# Mutating a nanobody against UPF0260 protein CM15mP84_00860

The target is the bacterial UPF0260 protein CM15mP84_00860.

Target sequence: MADVPFWESKSLDEMSDLEWESLCDGCGQCCLHKLVNDDTGDVFYTRVACRLLDPKSGRCGRYAQRLEIVEDCLDVRQMRHAELSWMPGTCAYRRLAEGKTLPNWHPLLTGTSDSVRTAGLSISGRTISEQAAKLDDLEAEIIDWVEI

Starting nanobody, numbered sequentially along the chain: EVQLVESGGGLVQPGGSLRLSCAASGFAINNKLMSWVRQAPGKGLEWIGRIGPGGNLDYNPSLKSLVTISRDNSKNTLYLQMNSLRAEDTATYYCARARLRRLFHQTPGSSGSQYWGQGTTVTVSS

Structure prediction before any mutation:
Amino acid sequence: MADVPFWESKSLDEMSDLEWESLCDGCGQCCLHKLVNDDTGDVFYTRVACRLLDPKSGRCGRYAQRLEIVEDCLDVRQMRHAELSWMPGTCAYRRLAEGKTLPNWHPLLTGTSDSVRTAGLSISGRTISEQAAKLDDLEAEIIDWVEI
Amino acid sequence: EVQLVESGGGLVQPGGSLRLSCAASGFAINNKLMSWVRQAPGKGLEWIGRIGPGGNLDYNPSLKSLVTISRDNSKNTLYLQMNSLRAEDTATYYCARARLRRLFHQTPGSSGSQYWGQGTTVTVSS
Repeated sequence: MADVPFWESKSLDEMSDLEWESLCDGCGQCCLHKLVNDDTGDVFYTRVACRLLDPKSGRCGRYAQRLEIVEDCLDVRQMRHAELSWMPGTCAYRRLAEGKTLPNWHPLLTGTSDSVRTAGLSISGRTISEQAAKLDDLEAEIIDWVEI
Repeated sequence: EVQLVESGGGLVQPGGSLRLSCAASGFAINNKLMSWVRQAPGKGLEWIGRIGPGGNLDYNPSLKSLVTISRDNSKNTLYLQMNSLRAEDTATYYCARARLRRLFHQTPGSSGSQYWGQGTTVTVSS
């Protein structure tokens, strides 16, 4: 009998740091600035990306220091279950917390990060840096291609 | 002052069509998230759909075939076209602008409210 993969046999709390980090698909979507309607809880993603995001890799360029550099940065491991609803619907962390499995294009299943781009989920080529954009008009930058 | 004024409601027969208008003042609608909601007598609010920046549309799946949202930026007016109306579509219809804030790691409470119109009533009756 083949071993059960860690994402099927462990809760998120039980994962090692290496296992936890391997769940990230590198889509880059969580580093997009987001708006929320406090009355409804609806979350809207914008195309404006955090200044630390590497648009080619879809990963944070200063990951170890991100929480010290960027005040609004999300620490997904510390998020409560309700707060995980702010993540994209395709995010492995959110999906596993909701009792779902990894999407079939996930790099842990496919062996390549290229499957994320092919599925149309990478931010590459679709964003502007917060350094080039005005943060006082994020509503105008709302996008519709991030699944909630 | 921000105002939203709905109009175009009235009595309509089953199978009929109606276009509701929402005149906005105090802001430009072209780059804002605007929504239509309705409330049938004795019922809770039901979301109909929204139009966002660039004209991106999102509809309640149960209503998607019956409604069309549009806007005229030169008149600063949002529209709701409704077709094939049924008795259960009898409701007060509201347009709304969401009050949005940047999402934080720990979310504080809101200091403001969503902007609403006073509504326009649609009655579908033979």

Every structure and binding outcome here is a computed prediction, and none has been measured in an assay.

## Round 1: N31K + K32R

In the binder's CDR1, Asn31 rests against target Ala140, and Lys32 against target Glu139. Looking at N31K + K32R, the predicted binding verdict is unfavorable, so the starting sequence remains the working design.

Lys31 still meets Ala140, and Arg32 adds salt bridges to target Asp137 and Glu139. Those pairings look reasonable, and the contacts do not explain the decline.

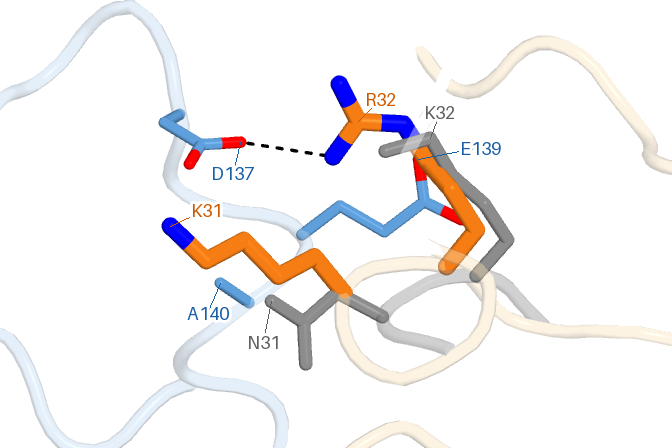
K32R and N31K beside target Asp137, Glu139 and Ala140, with old side chains gray, new ones orange and target residues blue. Throughout, dashed lines are the polar contacts of just the one model drawn; a bond that most other predictions lack is treated as absent in the text.

## Round 2: R99S + R101L + L103Y

In CDR3, Arg99 and Arg101 form salt bridges with target Asp38. Arg101 and Leu103 pair their backbones with target Val36 and Lys34, respectively, and the leucine lies against target Lys34, Val36 and Trp86. Against the working design, predicted binding is far weaker.

The model cannot place this variant reliably. Removing the charges facing Asp38 could be responsible, as could a bulky ring at 103.

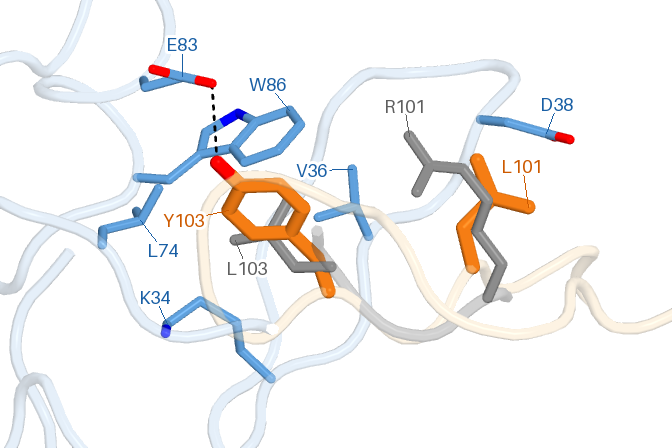
L103Y and R101L with target Lys34, Val36, Asp38 and Trp86.

## Round 3: L100V + L103V + S110T

Binder Leu100 nestles among target Leu35, Asn37, Phe44 and Glu139, while Leu103 covers the target's Trp86 patch. Ser110, also in CDR3, has no regular partner. The variant's predicted interaction loses much of the working design's strength.

No dependable binding geometry emerges. Valine is shorter than leucine and branches nearer the backbone, so it may fail to fill one or both sites.

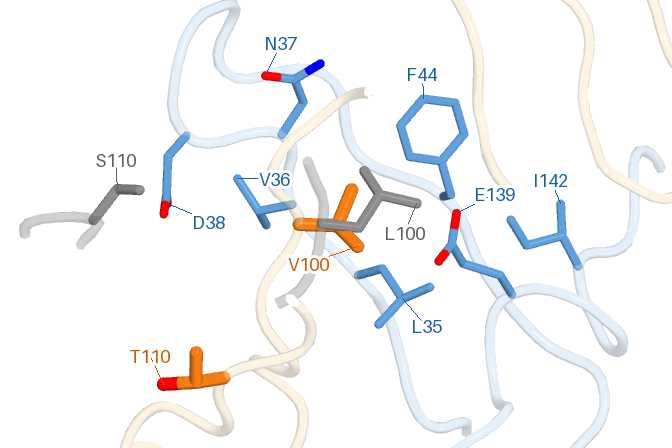
L100V and S110T with target Leu35, Asn37, Phe44 and Glu139.

## Round 4: N31R + R101H + F104H

Binder Asn31 touches target Ala140, Arg101 holds target Val36 and Asp38, and Phe104 leans on target Asp72. If the binder takes on these mutations, its engagement is expected to stay about the same, and they are not carried forward.

Arg31 gains a salt bridge to target Asp137. His101 keeps the backbone pairing and hydrogen-bonds to Asp38, while His104 lies on target Leu74 and Trp86. Elsewhere, binder Lys32 pairs with target Glu139, and binder Pro53 leaves target Ile142. A hydrogen bond may suffice at 101, though gains and losses could also be cancelling.

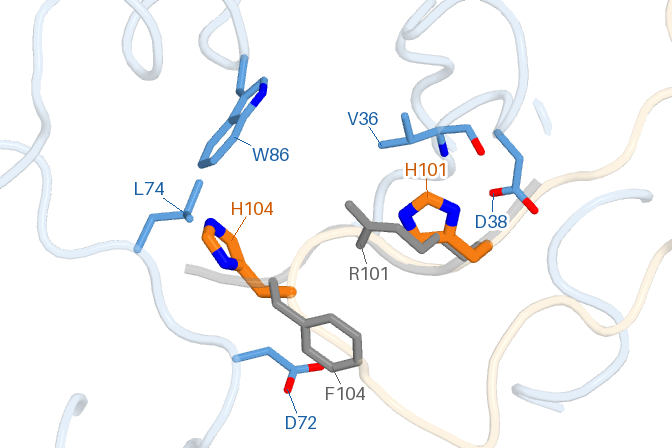
R101H and F104H with target Val36, Asp38, Asp72, Leu74 and Trp86.

## Round 5: R50F + H105R

Arg50 in CDR2 lies against target Phe44, and His105 in CDR3 only grazes target Asp72 and Glu83. The computed binding outlook is strongly negative relative to the working design.

Phe50 keeps the Phe44 contact, and Arg105 stays peripheral. Binder Leu103 picks up target Val43, but CDR1 loses the contacts of Asn31 with target Ala140 and Leu33 with target Ile142. The binder may be seated differently, though neither mutation can be singled out.

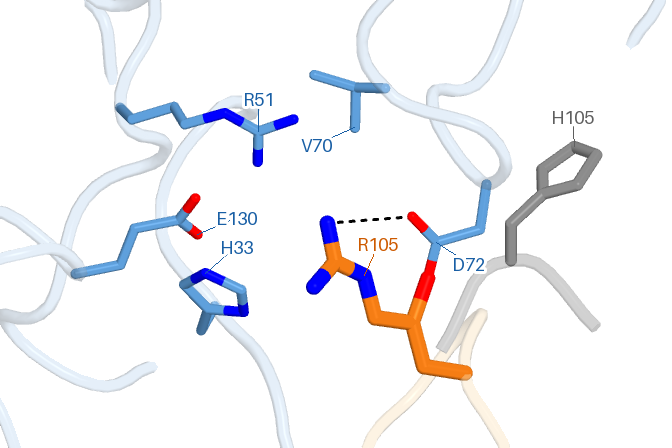
H105R, with the old binder laid onto the new pose, near target His33, Val70 and Asp72.

## Round 6: L103F + F104R

These CDR3 neighbors cover adjoining surfaces, Leu103 on target Lys34, Val36 and Trp86, and Phe104 on target Asp72. When the pair is modeled, the complex is greatly destabilized compared with the working design.

The binder's position is too uncertain to read contacts. Arginine near an aspartate sounds attractive, but it sacrifices an aromatic ring, and phenylalanine may not fit the leucine's site.

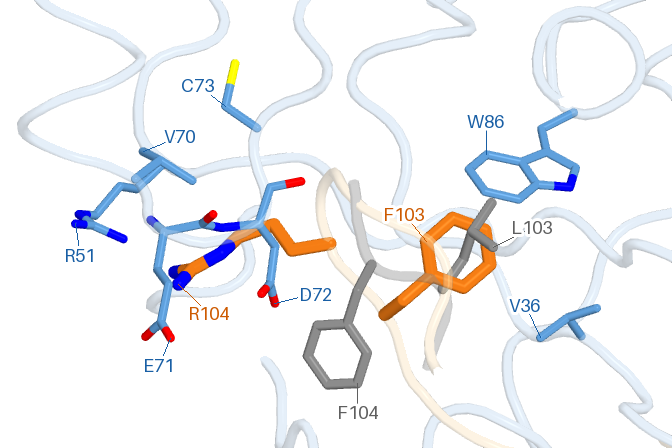
F104R and L103F, laid onto the earlier design's pose, near target Val36, Asp72 and Trp86.

## Round 7: R99L + L103I

Binder Arg99 pairs its charge with target Asp38, and Leu103 meets target Lys34 through both backbone and packing. The predicted verdict on R99L + L103I is strongly unfavorable, and the working design stands.

The model settles on no trustworthy arrangement. The lost charge may matter, and so may shape, since isoleucine keeps leucine's size but moves its branch point.

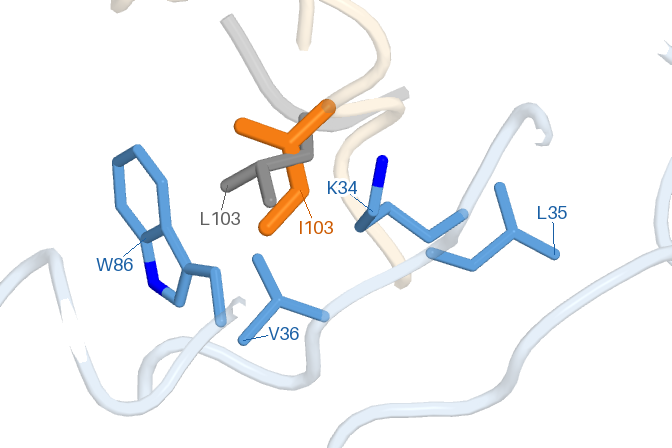
L103I with target Lys34, Leu35, Val36 and Trp86.

## Round 8: K32R + G52Y

Binder Lys32 rests on target Glu139, while Gly52 in CDR2 makes no lasting contact. Set against the working design, this variant is predicted to bind more strongly, and it becomes the new working design.

Arg32 adds a salt bridge to target Asp137, and Tyr52 spreads across target Ile142, Ile143 and Asp144. Binder Asn56 gains a hydrogen bond to Asp144, although binder Leu33 loses Ile142. A ring covering surface that glycine cannot reach is a plausible source of the gain, particularly as K32R also appears in the unfavorable round 1, but neither mutation is tested alone.

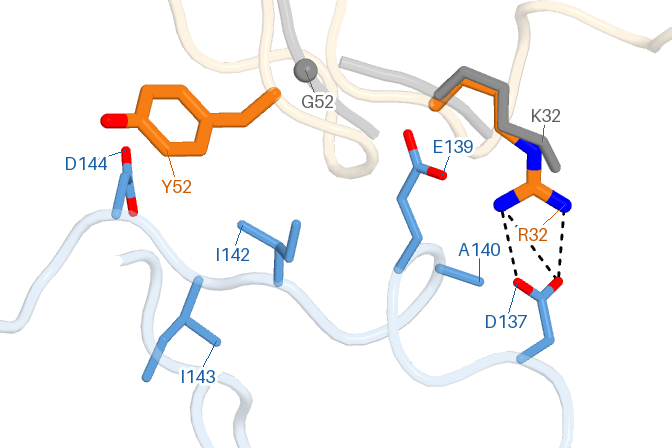
K32R and G52Y with target Asp137, Glu139, Ile142, Ile143 and Asp144.

## Round 9: R32N + R101K + L103Y

Binder Arg32 now pairs with target Asp137, Arg101 with target Asp38, and Leu103 still sits against target Trp86. The modeled interaction loses a great deal of strength against the new working design.

No reliable placement is found. Asparagine removes a charge and lysine changes the reach of another, while Tyr103, shared with round 2, again raises the suspicion of crowding.

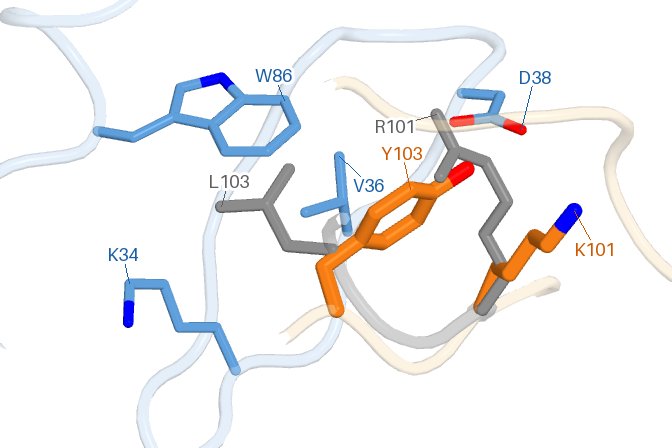
L103Y and R101K with target Lys34, Val36, Asp38 and Trp86.

## Round 10: R50I + Y52R + F104K

Binder Arg50 touches target Phe44, Tyr52 covers target Ile142 through Asp144, and Phe104 now lies on target Leu74 and Trp86. If the binder takes on all three mutations, its predicted engagement is impaired.

Arg52 reaches Phe44 and forms a salt bridge with Asp144 but leaves the isoleucines. Ile50 has no steady partner, and Lys104 only skims the surface. Contacts with target Ala140 and Asp39 also drop away, while binder Trp47 meets target Thr40. The new charge pair apparently cannot repay the lost packing.

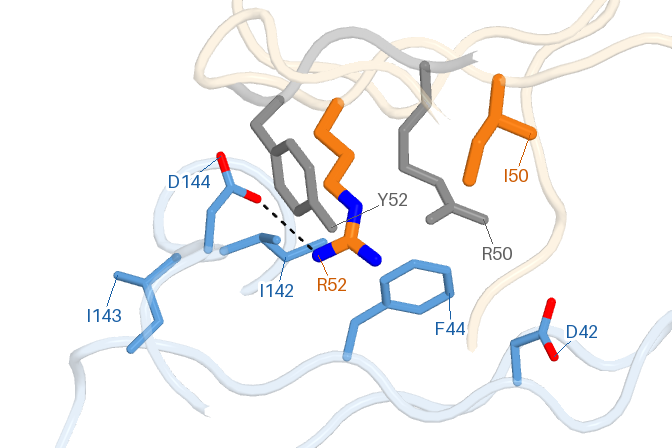
Y52R and R50I with target Phe44, Ile142, Ile143 and Asp144.

## Round 11: R32Y + H105E

Binder Arg32 engages target Asp137 and Glu139, whereas His105 just brushes target Asp72. The predicted binding outlook is negative next to the working design.

Tyr32 still lies on Glu139, but the Asp137 salt bridge goes, along with binder Leu33's backbone hydrogen bond to Glu139. Glu105 finds no partner, and binder Arg102 loses its salt bridge to Asp72. Both mutations make the binder more negative, which probably suits these acidic patches poorly.

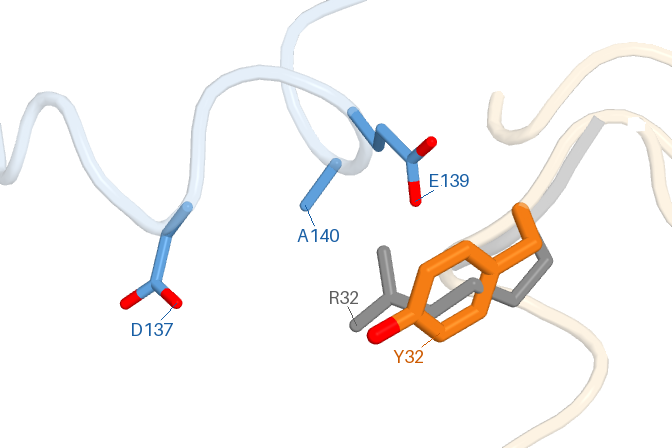
R32Y with target Asp137, Glu139 and Ala140.

## Round 12: Y52R + A98S

Binder Tyr52 lies along target Ile142 through Asp144, and Ala98 in CDR3 scarcely reaches target Asn37. When these mutations are modeled, the complex is less stable than the working design's.

Arg52 contacts only target Phe44, and Ser98 remains marginal. Target Ile142 trades binder Pro53 for Leu33, and binder Arg97 and Arg102 lose their salt bridges to target Glu139 and Asp72. Together with round 10, this suggests that tyrosine suits position 52 better than arginine does.

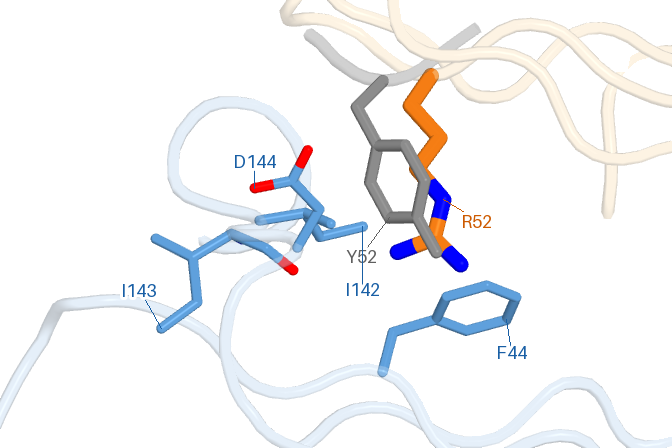
Y52R with target Phe44, Ile142, Ile143 and Asp144.

## Round 13: R32Y + L103P

Binder Arg32 bridges to target Asp137, and Leu103 bonds to the backbone of target Lys34 while touching target Val36 and Trp86. Here the computed verdict is heavily unfavorable against the working design.

Tyr32 repeats the CDR1 losses of round 11. Pro103 still touches Lys34 and Trp86 but gives up Val36 and the backbone bond. Proline has no amide hydrogen and restricts the chain, so it probably fits badly alongside a target strand.

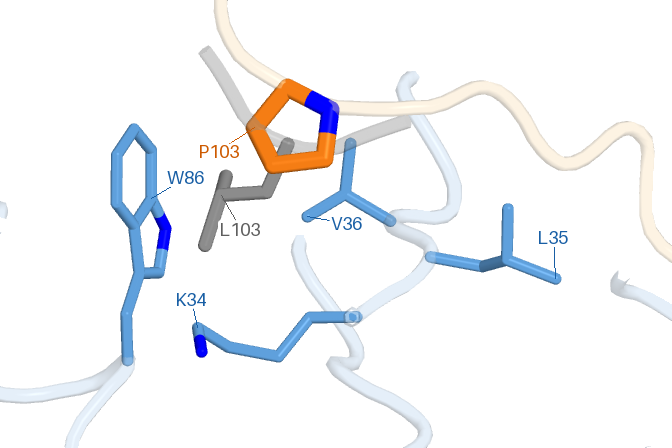
L103P with target Lys34, Leu35, Val36 and Trp86.

## Round 14: R32Y + Y52W + L103I

All three binder loops change, at Arg32 by target Asp137, Tyr52 by target Ile142, and Leu103 by target Trp86. Compared with the working design, the variant's predicted binding is far weaker.

Its orientation is unresolved, so the tryptophan cannot be judged separately. Both other mutations have appeared in poorer variants, and their costs may add up.

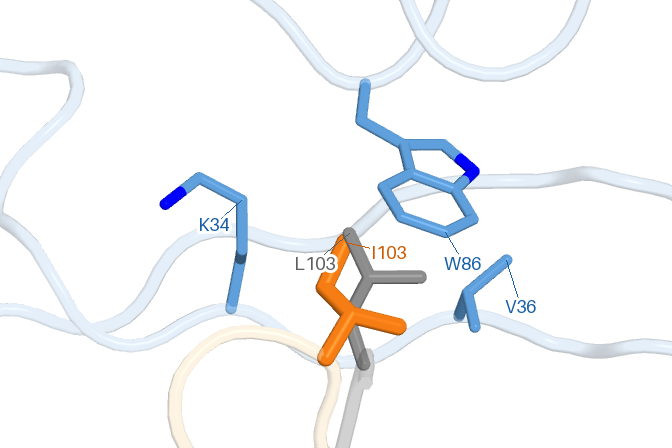
L103I with target Lys34, Val36 and Trp86.

## Round 15: L103I + F104Y

Binder Leu103 and Phe104 share target Trp86, with the phenylalanine also covering target Leu74. This variant's interaction is predicted to lose strength against the working design.

Ile103 keeps the leucine's contacts and adds target Leu35 and Val43, so isoleucine can be accommodated. Tyr104, however, leaves Leu74 and Trp86 for target Asp72. Losing that hydrophobic packing may outweigh the additions, or the isoleucine may fit less comfortably than its contacts suggest.

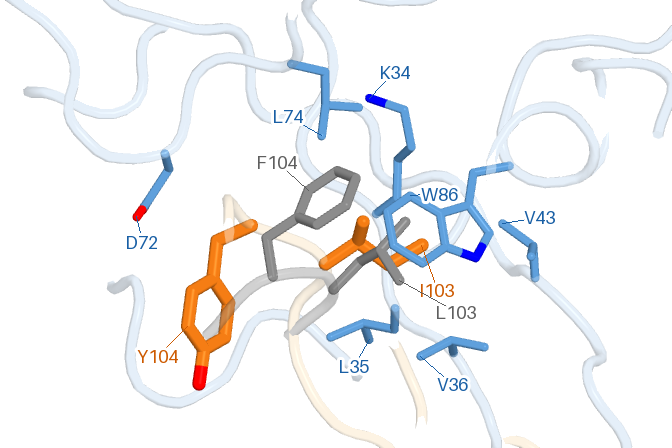
L103I and F104Y with target Lys34, Val43, Asp72, Leu74 and Trp86.

## Round 16: R99M + R102K

In the working design, Arg99 only skirts target Val36 through Asp38. Arg102 hydrogen-bonds to target His33, lies against target Leu35 and Leu138, and pairs with target Asp72. The modeled binding outlook for these mutations is negative.

Met99 stays marginal. Lys102 retains Asp72 and Leu138 but loses Leu35 and touches His33 without a hydrogen bond. Arginine's broad guanidinium group may offer more than charge here, although removing the charge at 99 could also contribute.

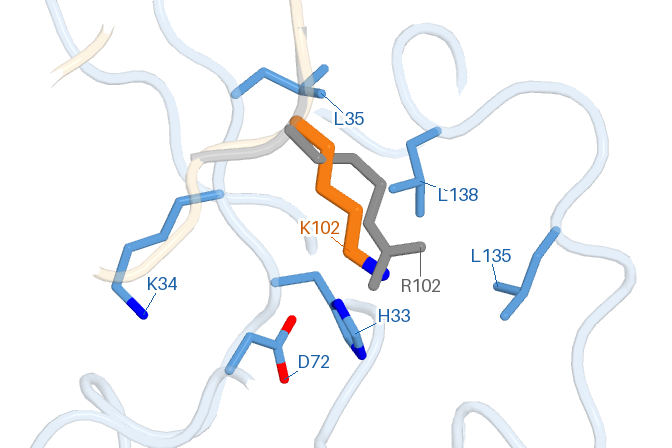
R102K with target His33, Leu35, Asp72 and Leu138.

## Round 17: G54L + T107P + P108L

Gly54 in CDR2 and Thr107 and Pro108 in CDR3 have no consistent contact with the target. When the three mutations are modeled, the complex is stabilized, and all join the working design.

Leu54 rests against target Arg47. Leu108 lies on target Asp38 and makes a backbone hydrogen bond to it, Pro107 lightly brushes the same residue, and binder Leu33 regains target Ile142. The leucines plausibly extend the interface, and moving the proline may reshape the loop, but the contributions cannot be separated.

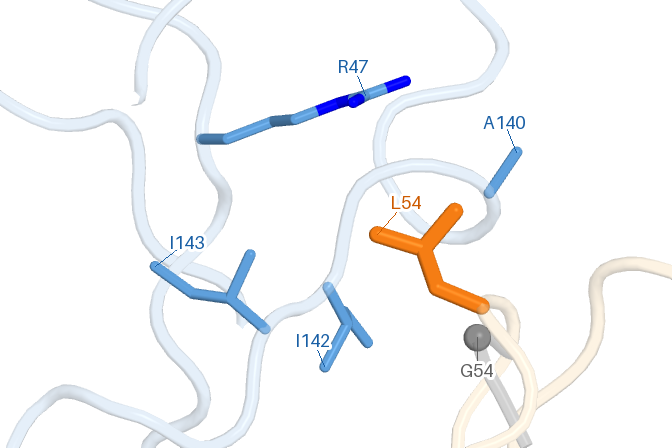
G54L with target Arg47, Ala140, Ile142 and Ile143.

## The final design: K32R + G52Y + G54L + T107P + P108L

The best design combines rounds 8 and 17. It is predicted to bind far better than the start, with a confidently modeled interface.

Final sequence: EVQLVESGGGLVQPGGSLRLSCAASGFAINNRLMSWVRQAPGKGLEWIGRIYPLGNLDYNPSLKSLVTISRDNSKNTLYLQMNSLRAEDTATYYCARARLRRLFHQPLGSSGSQYWGQGTTVTVSS

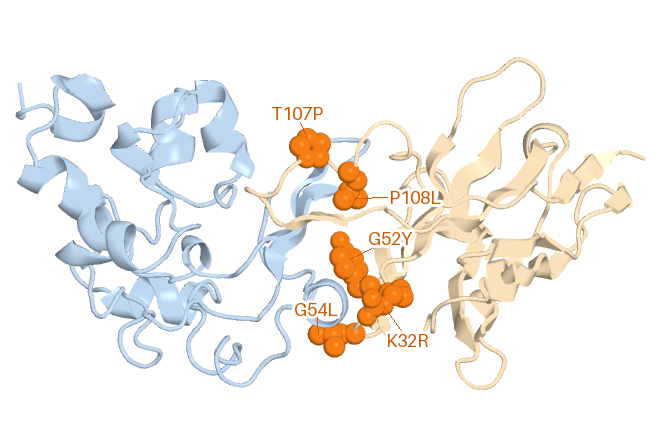
The final complex, with the target pale blue, the binder pale orange and side chains that differ from the start as orange spheres.

## What this target wants from a binder

The predictions favor a CDR3 that runs along the target's Lys34 to Asn37 strand, with leucines at binder positions 100 and 103 and Phe104 against target Leu74 and Trp86. Around this core, they favor binder arginines facing target acids: 32 at Asp137 and Glu139, 97 at Glu139, 101 at Asp38, and 102 at Asp72. Histidines at 101 and 104 appear tolerable in the one combination tried.

Both predicted gains put large side chains at previously idle binder positions: tyrosine at 52 over target Ile142 through Asp144, and leucines at 54 and 108 by target Arg47 and Asp38.

The predictions argue against replacing binder Leu103, since every variant that does so fares worse, though always with other mutations present. With the same caveat, they disfavor replacing Arg50, removing the positive charge at 32 or 99, and exchanging the rings at 52 or 104 for long basic side chains. An added salt bridge is no assurance of better predicted binding, especially when hydrophobic packing is lost along the way.